# A nanobody against phosphopantetheine adenylyltransferase

The surface this nanobody covers on phosphopantetheine adenylyltransferase from Cyanobacteriota takes in the end of a helix, the neighboring strands and a few loops, including the N-terminus. It mixes hydrophobic side chains with charged ones. All structures and binding effects here are computed estimates, which only experiments could confirm.

Target sequence: MTAAIALFGTSADPPTVGHGSILRWLGDRFEGVVVWVADNPFKQHRAPLPHRAAMMERAIADVRNPRVVLHQEFSRPRTVETLALVAARWPDRPLVLAVGTDVVGQIPSWYRAAEVLQRAELLVMPRAGVSLSPETVAQLEALGGKLHWASAEVPPVSSTGYRDRGDRASVIPSVAAYIEREGLY

Starting nanobody: QVQLQESGGGLVQPGGSLRLSCAASGFTVSTYTMGWFRQAPGKEREFVAASSWRTGSTNYADSVKGRFTISTDNAKNTVYLQMNSLNSGDTAVYYCAANPLGLFATRFGEDYNYWGQGTQVTVSS

CDR3 supplies most of the starting interface. On the helix, binder F104 lies against target R29 and F30, and binder F108 against target D28 and R29. Binder E110 and D111 both form salt bridges to that arginine, and D111 also hydrogen-bonds to target S151. On the strands, binder L101 meets target H148, binder L103 meets target V96, and R54 of CDR2 pairs with target E121. Each trial mutates the baseline, the best design so far.

## The helix and the N-terminus

Trial 1 combines G56P, S57P, F104Q and F108K, and comes out far behind in the prediction. The variant cannot be placed reliably on the target. Both phenylalanines on the helix become polar, with the lysine potentially repelling target R29, while two prolines constrain CDR2. Any of these could be responsible.

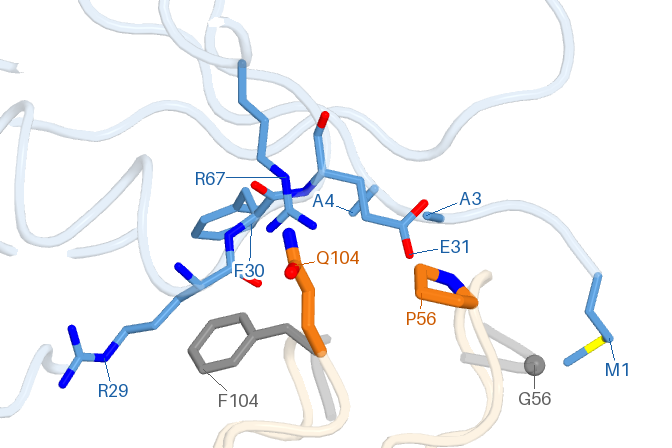
F104Q and G56P laid onto the baseline pose near target M1, R29 and F30, with old side chains gray, new ones orange and target residues blue. In every panel, a dashed line is a polar contact in that particular model; the text goes by what most predictions agree on, which may be fewer bonds.

Trial 2, with T55V, G56R and L103M, is superior by the score and becomes the baseline. Where threonine and glycine only grazed the target's N-terminus, V55 now rests on target T2 and R56 on target M1. M103 keeps leucine's contact with target V96 and reaches target A4 and P94. Broader packing plausibly helps, though the credit cannot be divided.

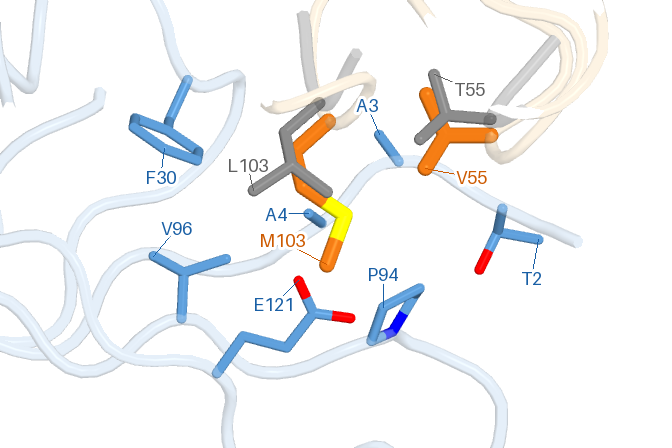
L103M and T55V beside target T2, A4, P94 and V96.

In trial 3, R54V, V55D, R56Y and F104H leave the design far inferior by the score. No dependable pose emerges. Valine cannot keep the salt bridge to target E121, aspartate puts a charge where V55 met target T2, and histidine offers target F30 a more polar partner.

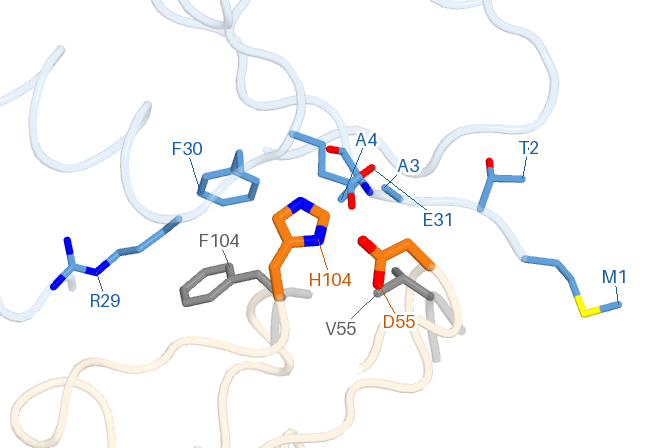
F104H and V55D overlaid on the baseline pose, with target T2, A3, R29 and F30.

## The strands and the adjoining helix

Trial 4 makes L101F, M103W, F104V and D111G, and the prediction puts it far behind. Its docking is uncertain, so only the old contacts offer clues. Two larger rings may crowd the strands, while the helix loses an aromatic partner and one of the carboxylates on target R29.

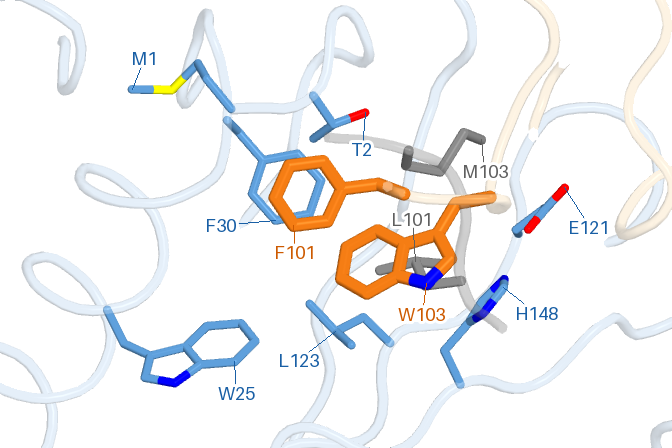
M103W and L101F among target F30, E121, L123 and H148.

Trial 5 is L101S alone, which comes out ahead in the prediction and is carried forward. Serine still touches target H148, as leucine did. Meanwhile binder M103 leaves target A4 and P94 and gains contact with that histidine. The smaller residue may give its neighbor room to settle against the strand.

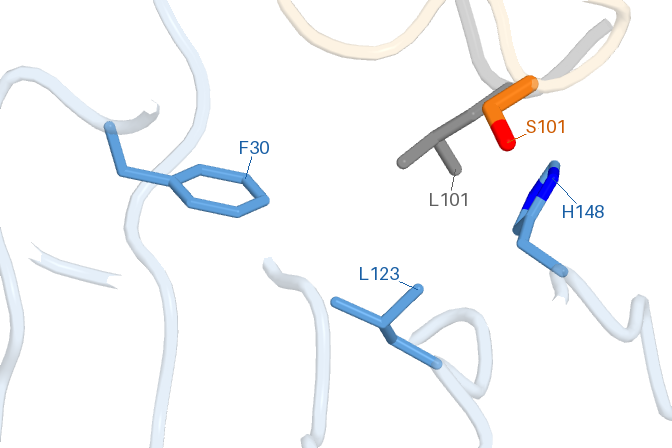
L101S with target F30, L123 and H148.

With V55I, F108S, E110S and D111N, trial 6 is far inferior by the score. There is no trustworthy model of the complex. In the baseline, V55 hydrogen-bonds to target A3 through the backbone, which isoleucine could also do. The likelier cost is at target R29, which loses a covering ring and both acidic partners together.

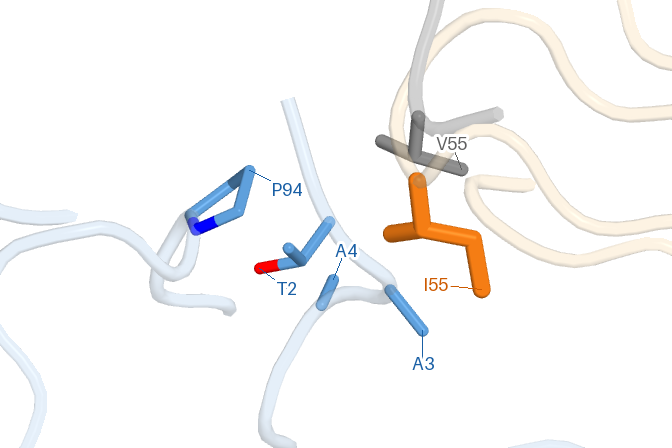
V55I superimposed on the baseline pose, near target T2, A3, A4 and P94.

Trial 7 brings T33S, M103L, F104Y and A105V, and comes out ahead in the prediction, so all four enter the baseline. Y104 retains phenylalanine's contacts with target R29 and F30 and adds target W25, while binder S101 gains a hydrogen bond to target H148. The restored leucine covers target V96, E121 and H148 just as methionine did. V105 only brushes target R29, and position 33 still makes no lasting contact. The two new interactions are attractive explanations, but no mutation is isolated.

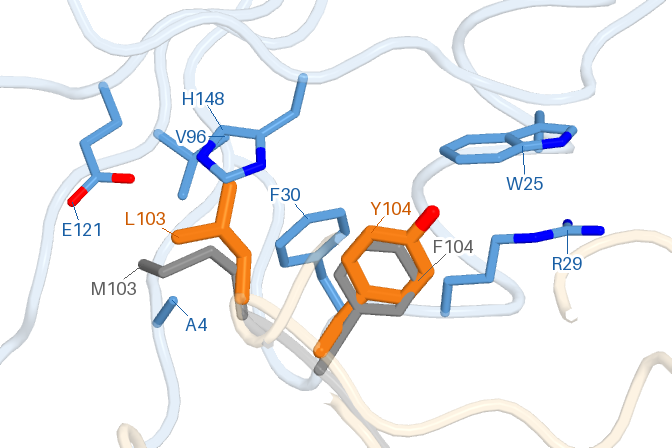
M103L and F104Y against target W25, R29, F30, V96 and H148.

Trial 8 introduces S101H, Y104F and F108L and falls far behind in the prediction. The binder's placement is unresolved. Histidine may be too large to reproduce serine's hydrogen bond to target H148, phenylalanine previously lacked the contact with target W25, and leucine offers no flat face to target D28 and R29.

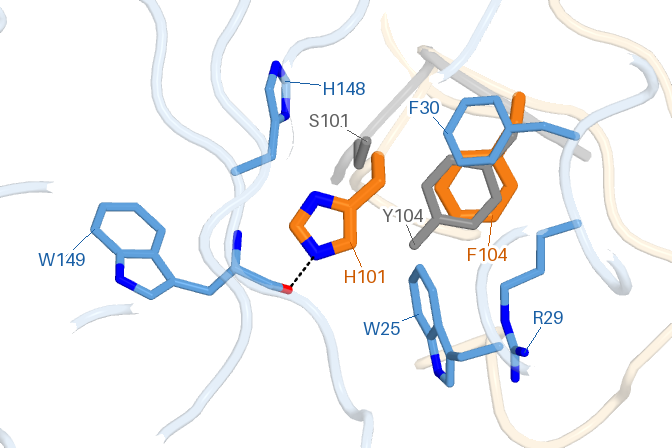
Y104F and S101H near target W25, R29, F30 and H148.

## The acidic stretch of CDR3 and its surroundings

N113A, the only mutation in trial 9, is about level by the score, and the baseline keeps its asparagine. Neither side chain holds a steady contact with the target, which fits a position that contributes little to the interface.

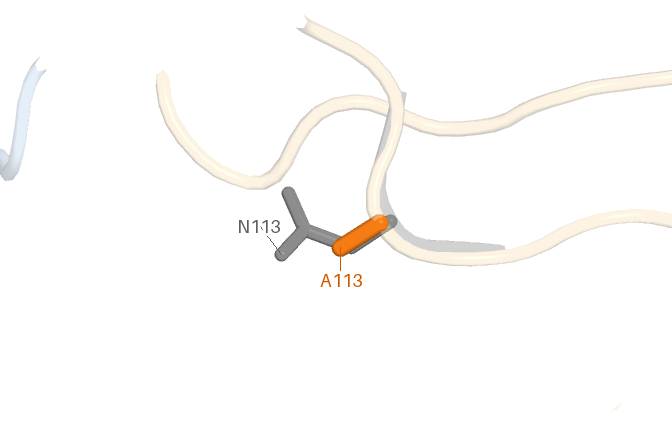
N113A, with no target residue near enough to draw.

Trial 10 combines Y104E, V105D and E110W and is much inferior by the score. It yields no reliable pose. Tryptophan removes a salt bridge to target R29, and glutamate replaces the ring that lay on target W25 and F30. Two new acids nearby do not compensate, suggesting that a charge's placement matters more than its mere presence.

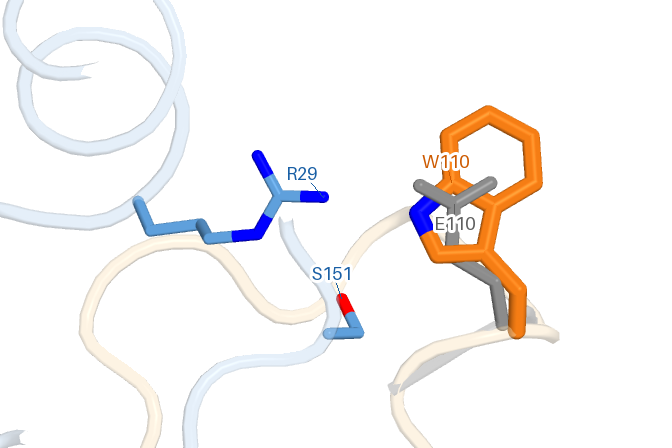
E110W set onto the baseline pose beside target R29 and S151.

## Around target E121 and H148

Trial 11 carries R54Y, S57A, L103I and V105L, and lands far behind in the prediction. Y54 touches and hydrogen-bonds to target E121, but the salt bridge is gone. I103 keeps target V96 and H148 while losing that same glutamate. Binder positions 57 and 105 are marginal before and after, so poorer engagement of target E121 is a reasonable, unproven explanation.

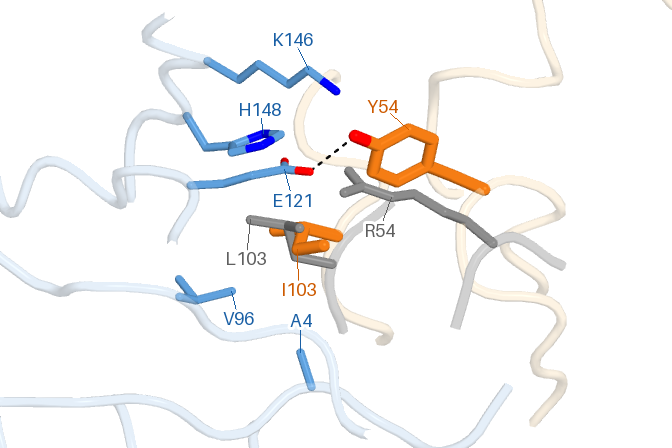
L103I and R54Y with target V96, E121, K146 and H148.

In trial 12, S101R, L103M and D111E prove far inferior by the score. R101 abandons target H148 for the backbone of target W149 and for target S151, and M103 loses target V96. E111 keeps the salt bridge to target R29 and the hydrogen bond to target S151, but no longer packs against the arginine, and binder E110 loses its own bridge. New CDR2 contacts with target A4 and E31 do not make up the difference. The longer side chains appear to shift how the binder sits.

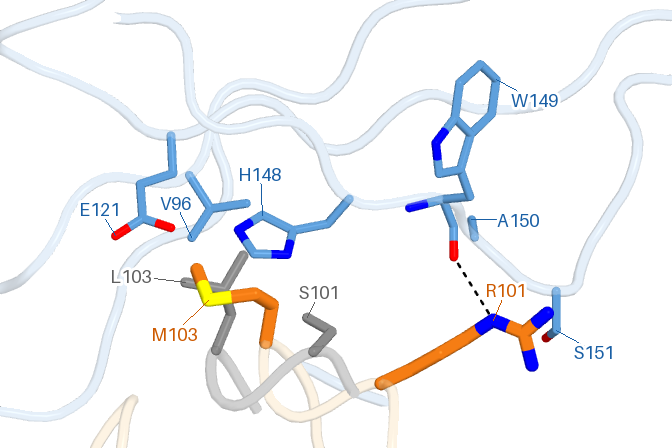
L103M and S101R alongside target V96, H148, W149 and S151.

Trial 13 makes S101A, Y104R, F108H and D111Q, and trails far behind in the prediction. No convincing placement is found. Alanine lacks the hydroxyl available to target H148. Target R29 would face another arginine while losing an acidic partner, probably an unfavorable exchange.

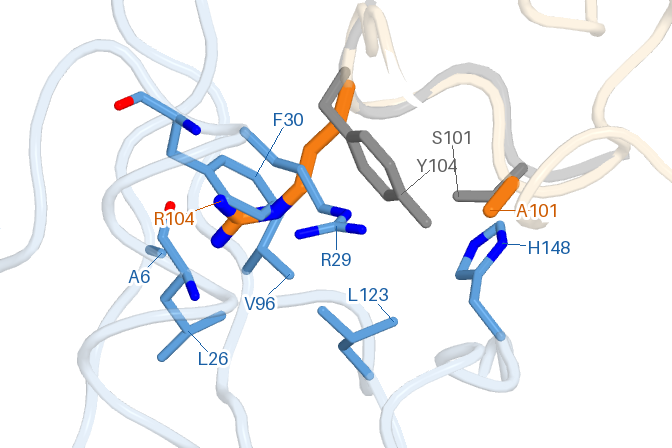
Y104R and S101A mapped onto the baseline pose, near target R29, F30 and H148.

With S52N, P100N, S101F and Y104F, trial 14 is greatly inferior by the score. F101 touches target H148 without the hydrogen bond, and binder L103 loses that histidine, consistent with bulk at 101 obstructing its neighbor. F104 gives up target W25. Binder positions 52 and 100 remain without steady contacts, although removing the proline could loosen CDR3.

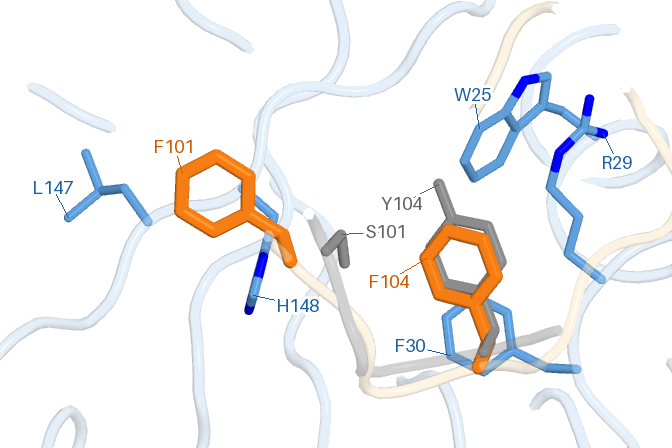
Y104F and S101F with target W25, R29, F30 and H148.

Trial 15 tests L103Y alone, and it comes out far behind in the prediction. Tyrosine keeps leucine's contacts with target V96, E121 and H148, adds target A4 and P94, and hydrogen-bonds to the glutamate. These contacts do not explain the loss. Accommodating a large, rigid ring or burying its hydroxyl may cost more than the new interactions return.

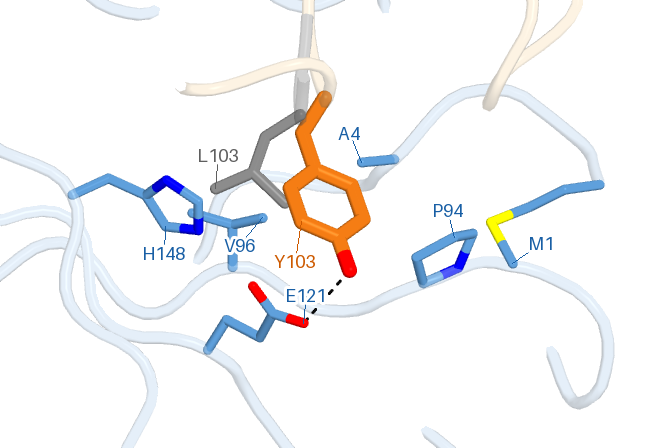
L103Y among target A4, P94, V96, E121 and H148.

## The whole interface

The best design is that of trial 7, far superior to the start by the score and with a confidently predicted interface. It carries T33S, T55V, G56R, L101S, F104Y and A105V, with position 103 back at leucine.

Final nanobody: QVQLQESGGGLVQPGGSLRLSCAASGFTVSTYSMGWFRQAPGKEREFVAASSWRVRSTNYADSVKGRFTISTDNAKNTVYLQMNSLNSGDTAVYYCAANPSGLYVTRFGEDYNYWGQGTQVTVSS

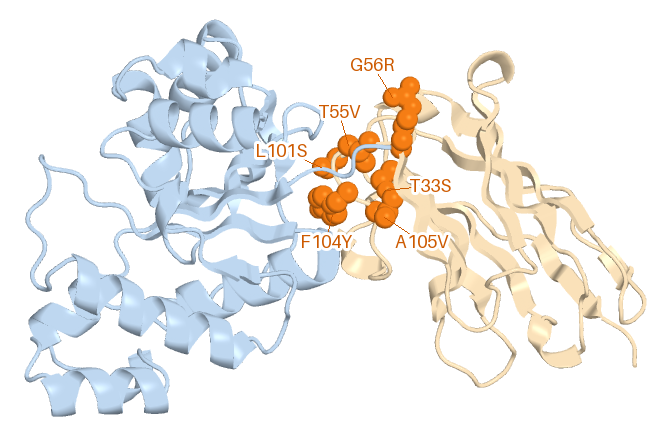
The final complex, target pale blue and binder pale orange, with side chains that differ from the start as orange spheres.

On the helix, the predictions favor aromatic rings backed by acids: binder Y104 across target W25, R29 and F30, binder F108 on target D28 and R29, and binder E110 and D111 paired with that arginine. In CDR2 they favor R54 opposite target E121, with V55 and R56 along the target's N-terminus. These preferences all rest on combined mutations.

Single mutations give firmer guidance on the strands. At binder position 101, small, polar serine is favored over leucine beside target H148. At 103, leucine is strongly favored over tyrosine, and methionine also appears in improved designs, pointing to a medium-sized, nonaromatic hydrophobe. The predictions argue against bulk at either position, against charged or small replacements for the helix-facing rings, and against dismantling the salt bridges. Extra contacts alone do not ensure stronger predicted binding.